A histidine sits in a loop between a helix and a strand of the target, two residues before a glutamate, in a patch that also offers lysines and a leucine. The target is a nitroreductase family deazaflavin-dependent oxidoreductase from Anaerolineae, and the binder is a nanobody, numbered sequentially along its chain. All structures and binding outcomes here are computational estimates, and none has been measured.

Target sequence: MMNQIRYFNKRFLNKLLRKLVYLPFGPFALVKHLGRKSGKAYETPIMAFPIQGGFLIALTYGPQVDWYQNVKAAGHCELVWHNKPFVVSQLEAVEPAAAVPLFPQPQRTILKSMGLVHDFVKMSTA

Starting nanobody: QVQLQESGGGLVQAGGSLRLSCAASGNISSFFAMGWYRQAPGKEREFVAAIYRNGKAHYADSVKGRFTISRDNAKNTVYLQMNSLKPEDTAVYYCASSSHDYWGQGTQVTVSS

Co-folded model of the target and the binder:
Amino acid sequence: MMNQIRYFNKRFLNKLLRKLVYLPFGPFALVKHLGRKSGKAYETPIMAFPIQGGFLIALTYGPQVDWYQNVKAAGHCELVWHNKPFVVSQLEAVEPAAAVPLFPQPQRTILKSMGLVHDFVKMSTA
Amino acid sequence: QVQLQESGGGLVQAGGSLRLSCAASGNISSFFAMGWYRQAPGKEREFVAAIYRNGKAHYADSVKGRFTISRDNAKNTVYLQMNSLKPEDTAVYYCASSSHDYWGQGTQVTVSS
Repeated sequence: MMNQIRYFNKRFLNKLLRKLVYLPFGPFALVKHLGRKSGKAYETPIMAFPIQGGFLIALTYGPQVDWYQNVKAAGHCELVWHNKPFVVSQLEAVEPAAAVPLFPQPQRTILKSMGLVHDFVKMSTA
Repeated sequence: QVQLQESGGGLVQAGGSLRLSCAASGNISSFFAMGWYRQAPGKEREFVAAIYRNGKAHYADSVKGRFTISRDNAKNTVYLQMNSLKPEDTAVYYCASSSHDYWGQGTQVTVSS
């Protein structure tokens, strides 16, 4: 049965992905945020792309995901990118026509090919 | 390592006020937020308020408009001003870092009717 091998690999892969966000290279970053009602601490892996004045994020699951709602409610979060912490002071939705060209290749083409061109956020850093 | 110590709890009549303090041994600026939580006997710990490094605050619905969280980075201290206290606010109040790795030992707040 392949399910046991896939289950084991999924748990192992999740542990590995949590470690990959602390690398000083690559596309992974970690958003640290608090639950809107619970106050519970969360750390969510995302992909972040540096731009002038901050970071550009593609909301691959749309704007209703819990981490984004928590950060919007707070107006503030911490982003750990390449093992360096950044204070995010502002989040702004960015129009796809303005956001997509800011991604470097091959990321721009990948986003287009996957249809991930609808929801973008700029994280302004201090 | 950061050690947290709460103070300012006590007995107060309904409608009264208390100010809680959370003194840290250092480095509260290393956390993006600090928070207050409370636990009544036989109940689960619940969120009260959090304050972010930029000064923005967030509150549980049950305390909005009555409680105010603040911080003094020079003193490494977080405060919780509690006004219009109700008997249901009776609990042990804890201060915690945003990671929840560091917690104080708690301070008792008792609100009599």

Each design is compared with the parent, the best one so far. The starting parent has no reliable modelled position on the target.

His100Gly, in the binder's CDR3, may make it a weaker binder than the parent, by prediction. Glycine removes the ring and loosens the backbone, but neither molecule docks convincingly, so no contact explains the drop.

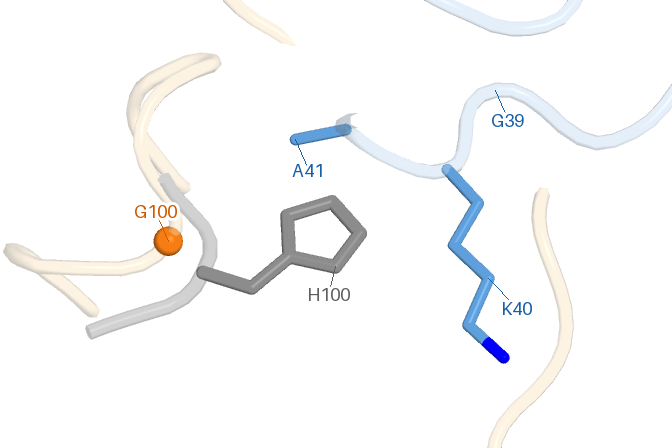
His100Gly near target Gly39, Lys40 and Ala41, with the old side chain gray, the new one orange and target residues blue, as in the other close-ups. Each close-up shows one of several predicted models, with close polar atoms joined by dashes; the discussion ignores those that don't recur across predictions.

Next to the parent, the Ser99Pro variant is predicted to bind worse. Proline restricts CDR3 and removes a backbone hydrogen-bond donor, though without a dependable pose the cause stays open.

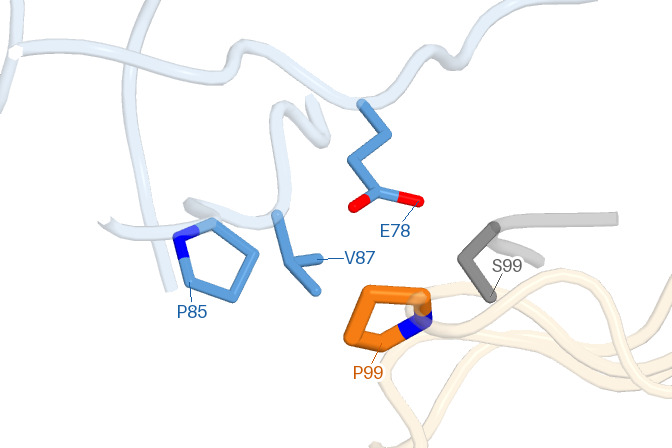
Ser99Pro with target Glu78, Pro85 and Val87, the old binder overlaid on the new pose.

If Ala33Ile is tested, it is expected to come out behind the parent. It puts a branched side chain in place of a methyl in CDR1, and the placement remains uncertain.

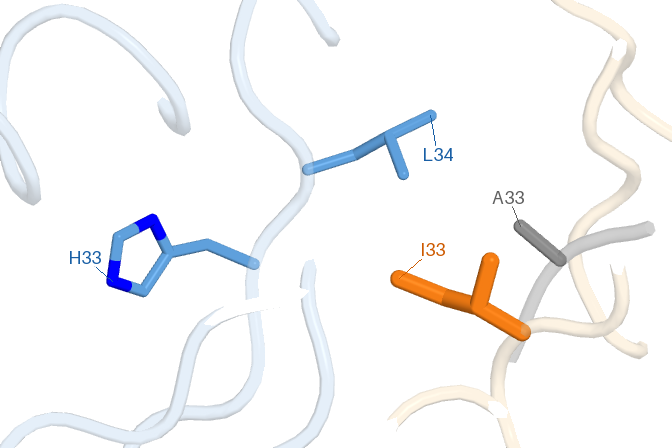
Ala33Ile beside target His33 and Leu34.

Ala33Met may likewise lower the computed affinity. A flexible, unbranched chain also fails to settle the pose, hinting that bulk itself is unwelcome here.

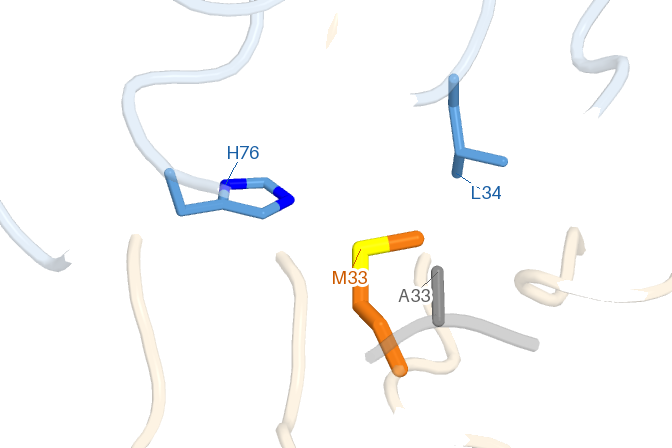
Ala33Met beside target Leu34 and His76.

Against the parent, Tyr52Glu in CDR2 is modelled as binding worse. An aromatic ring gives way to a negative charge, again with no trustworthy contacts to interpret.

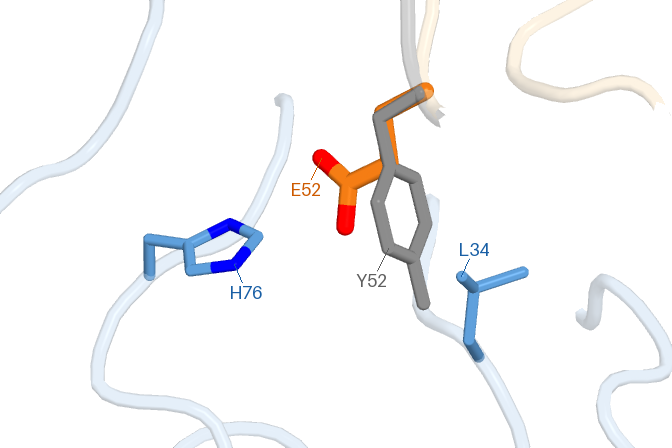
Tyr52Glu with target Leu34 and His76, the old binder overlaid on the new pose.

Arg53His, also in CDR2, should come out ahead of the parent, the prediction says. A credible pose emerges, in which the histidine hydrogen-bonds to Glu78 on a target strand. That bond may help locate the loop, although the arginine had no reliable contacts for comparison. This design becomes the parent.

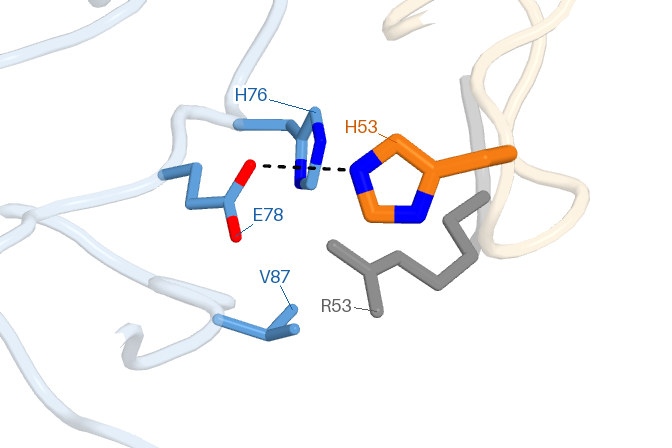
Arg53His among target His76, Glu78 and Val87.

His100Phe may leave the binder about as potent as the parent in the model. Either ring rests against target Lys40, suggesting that a flat surface is enough there. The binder's framework Tyr37 loses its hydrogen bond to the backbone of target Ser38, and the parent keeps histidine.

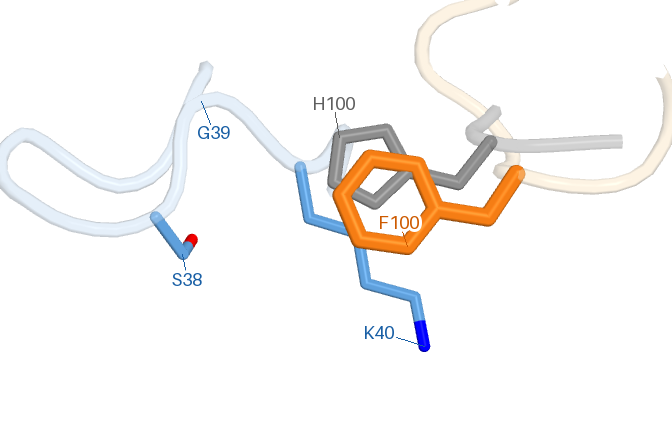
His100Phe beside target Ser38, Gly39 and Lys40.

Next to the parent, the Ala33Leu variant has far weaker predicted binding. The alanine lies against target Leu34, whereas with leucine no reliable pose survives. The space probably fits little more than a methyl.

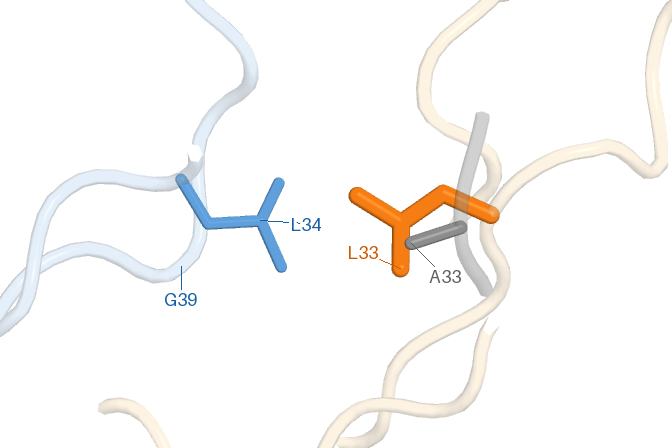
Ala33Leu with target Leu34 and Gly39, overlaid on the parent's pose.

If Ala33Gly is tested, it is expected to trail the parent. The methyl that touched target Leu34 is gone and the docking turns uncertain, so that small contact, or alanine's firmer backbone, seems to matter.

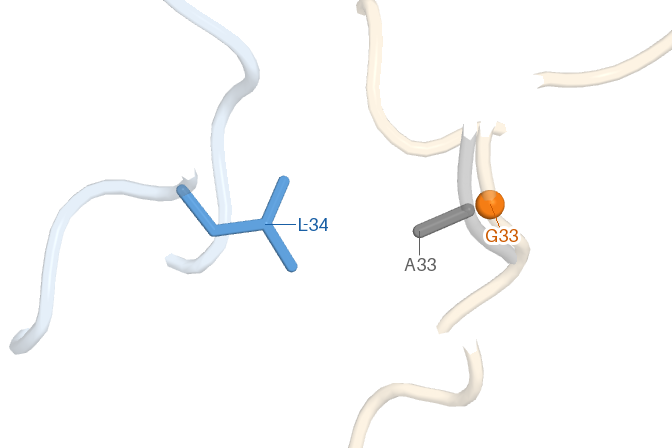
Ala33Gly with target Leu34, overlaid on the parent's pose.

Ala33Glu may render the binder far less potent, by computation. The pose is lost here too, plausibly because a larger, charged group is pushed against the hydrophobic Leu34 of the target.

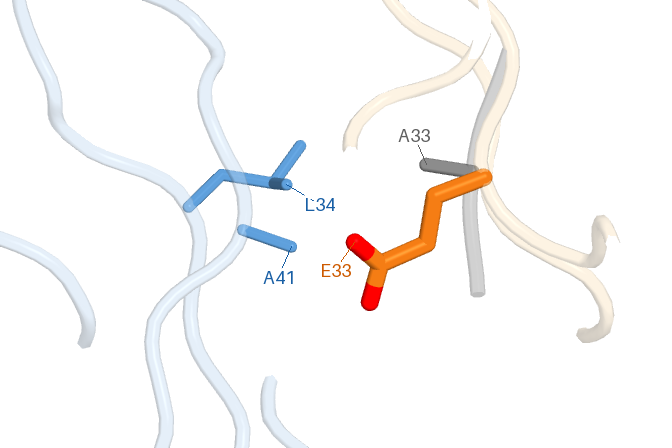
Ala33Glu with target Leu34 and Ala41, overlaid on the parent's pose.

Compared with the parent, a design combining Phe32Arg in CDR1 with Ser98Gly and Ser99Ala in CDR3 is predicted to bind far worse. In the parent, Phe32 lies across target Lys32, His33 and Leu34, Ser98 makes a backbone-to-backbone hydrogen bond with target Ala41, and Ser99 only grazes target Lys40. The variant has no credible pose. Trading a well-packed ring for a positive charge near a lysine is a reasonable suspect, but the three replacements cannot be separated.

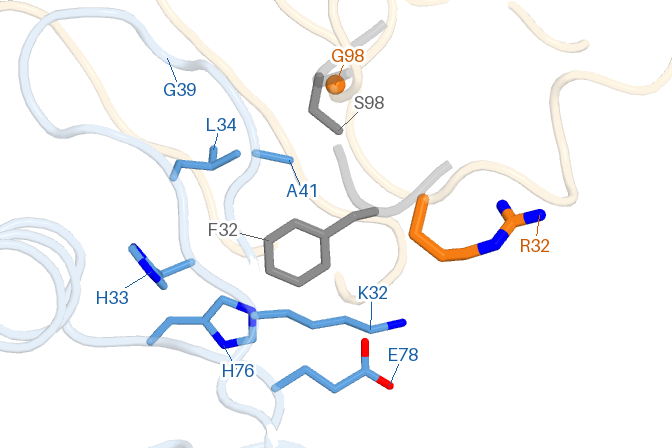
Phe32Arg and Ser98Gly with target Lys32, His33, Leu34, Gly39, Ala41, His76 and Glu78, overlaid on the parent's pose.

His53Arg and His58Asn in CDR2, together with Ser98Gly, are expected to come out far ahead of the parent. Where histidine made a hydrogen bond, Arg53 packs against target Glu78 and forms a salt bridge with it, despite the nearby positive charge of target Lys32. The binder's His58 touched target Ala73, while Asn58 has no steady partner. Gly98 keeps the backbone bond to target Ala41, which needs no side chain.

The salt bridge is a tempting explanation, but the starting nanobody had this same arginine and no settled pose. Its value apparently depends on the other replacements, and no single one can take the credit. All three pass into the new parent.

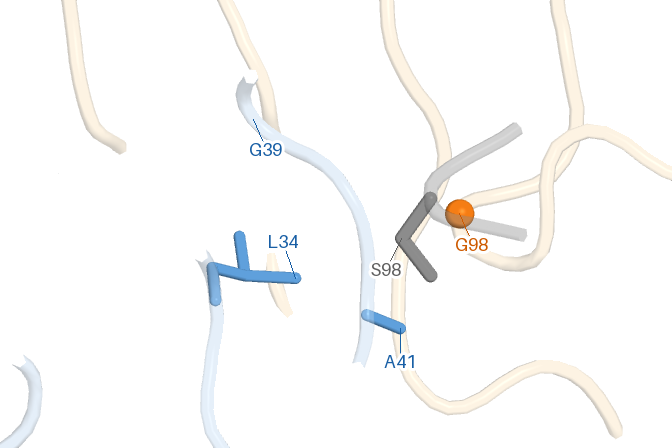
Ser98Gly near target Leu34, Gly39 and Ala41.

Arg53Lys may reduce predicted potency relative to the parent. Lysine keeps the salt bridge to target Glu78 and avoids the close approach to target Lys32, but it no longer packs on the glutamate, and the binder's Asn54 loses its hydrogen bond to target His76. Charge alone seems insufficient, and arginine's broad tip may hold this loop better.

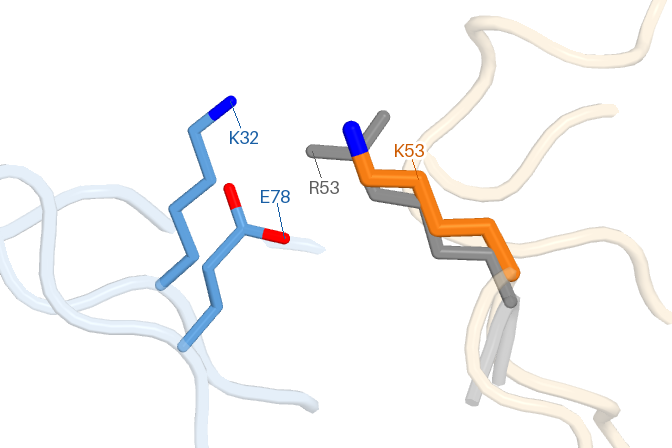
Arg53Lys with target Lys32 and Glu78.

Next to the parent, the Phe32Tyr variant binds about equally well in the model. The ring still covers target Lys32, His33 and Glu78, and the tyrosine adds a hydrogen bond to the Lys32 backbone. Its contact with target Leu34 goes, as does the packing of binder Arg53 on Glu78. Gains and losses appear to cancel, and phenylalanine stays.

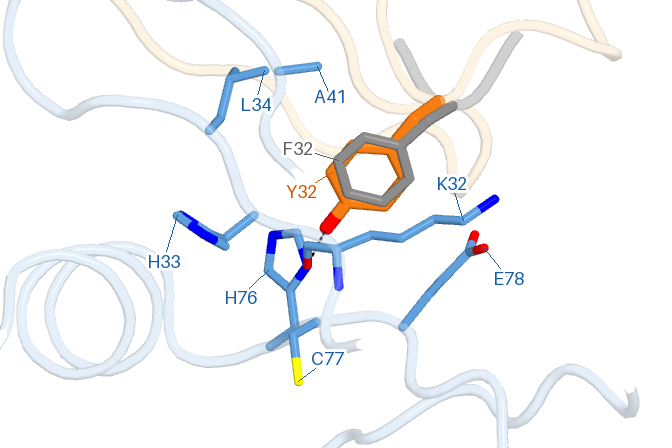
Phe32Tyr among target Lys32, His33, Leu34, His76 and Glu78.

If Phe32Gln is tested, it is expected to fall far behind the parent. Phenylalanine spans target Lys32, His33, Leu34 and Glu78, and with glutamine the pose is no longer dependable. Since tyrosine is tolerated, the aromatic ring is probably what this position needs.

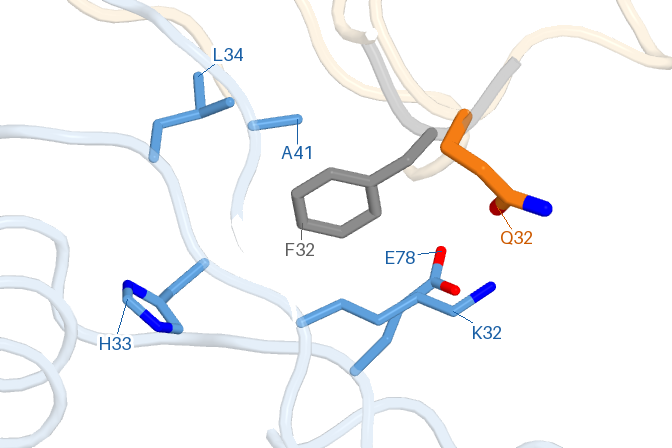
Phe32Gln with target Lys32, His33, Leu34, Ala41 and Glu78, overlaid on the parent's pose.

Asn54Tyr, in CDR2, may make the binder more potent, according to the prediction. Like asparagine, tyrosine hydrogen-bonds to target His76, but it also packs against that histidine, Cys77 and Val87. The added surface seems to outweigh the loss of binder Arg53's packing on target Glu78. This design is the new parent.

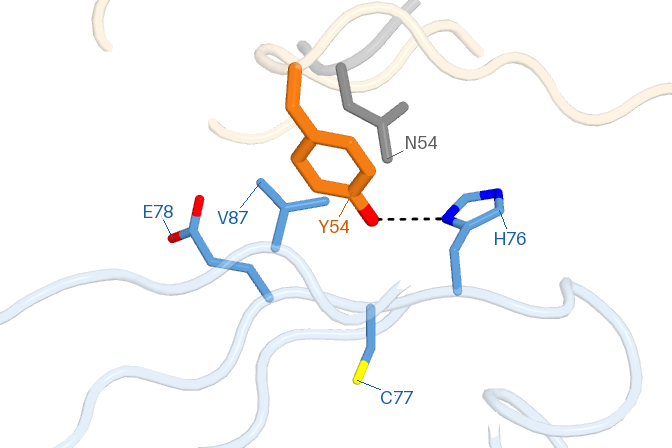
Asn54Tyr among target His76, Cys77, Glu78 and Val87.

Against this parent, the Tyr52Glu variant is computed to bind worse. The tyrosine bridges target Leu34 and His76, while glutamate touches and hydrogen-bonds to His76 but leaves the leucine. The binder's Ala33 also loses Leu34, and its Tyr54 loses both bond and packing to His76. New contacts from binder Phe32 to target Ala41 and binder Lys56 to target Val87 apparently do not compensate. The ring likely supports its neighbours as well as covering the leucine.

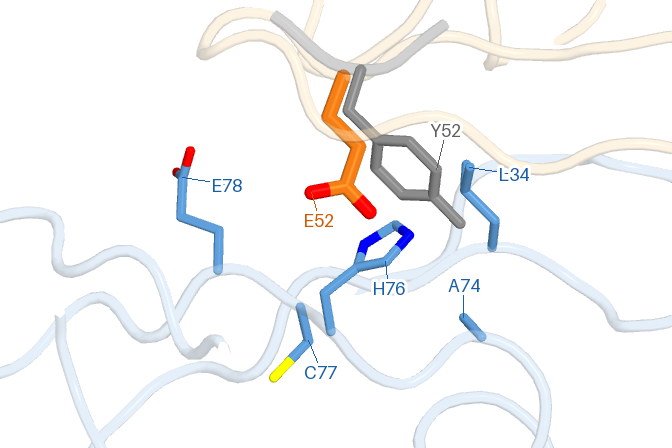
Tyr52Glu among target Leu34, Ala74, His76, Cys77 and Glu78.

Tyr54Ile is expected to come out far behind the parent. Isoleucine still packs on target His76 and Val87, but gives up Cys77 and the hydrogen bond to His76. Asparagine and tyrosine both make that bond, so hydrophobic contact alone looks like a poor substitute.

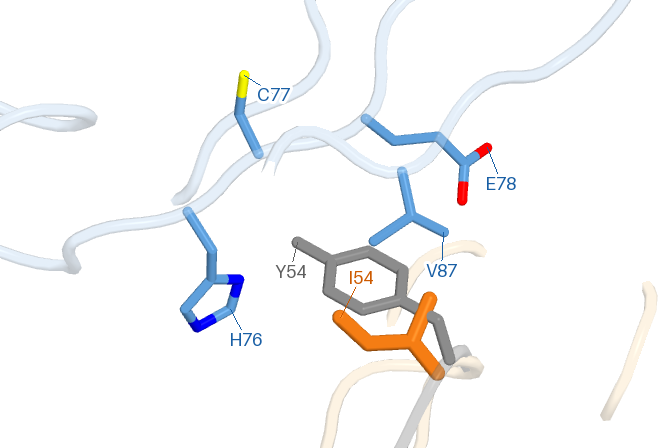
Tyr54Ile among target His76, Cys77, Glu78 and Val87.

The best design overall carries Asn54Tyr, His58Asn and Ser98Gly, with position 53 back at its original arginine. It is predicted to bind far better than the start, though its modelled interface is only moderately certain.

Final nanobody: QVQLQESGGGLVQAGGSLRLSCAASGNISSFFAMGWYRQAPGKEREFVAAIYRYGKANYADSVKGRFTISRDNAKNTVYLQMNSLKPEDTAVYYCASGSHDYWGQGTQVTVSS

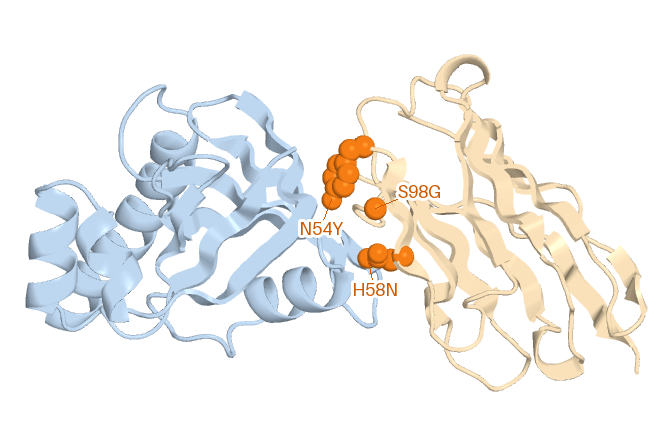
The final complex, with the target pale blue, the binder pale orange and the side chains that differ from the start as orange spheres.

The predictions favor a binder that covers target Leu34 and surrounds target His76. In CDR1 that means an aromatic ring at position 32, phenylalanine or tyrosine, and alanine at 33. In CDR2 it means tyrosine at 52 to span Leu34 and His76, and tyrosine at 54 to combine a hydrogen bond with packing out to target Val87. Binder Lys56 and Asn58 also meet His76 in the final model, and Arg53, in this context, pairs with target Glu78.

Along the other edge, binder Gly98 bonds to the backbone of target Ala41, and a ring at binder position 100 rests on target Lys40. Framework Tyr37 and Phe47 meet target Ser38 and Gly39, although neither binder residue was varied.

The models argue against anything larger or smaller than alanine at binder position 33, glutamine at 32, glutamate at 52, lysine at 53 and a purely hydrophobic side chain such as isoleucine at 54. Proline at 99 and glycine at 100 are also disfavored, on the thinner evidence of designs that never docked reliably.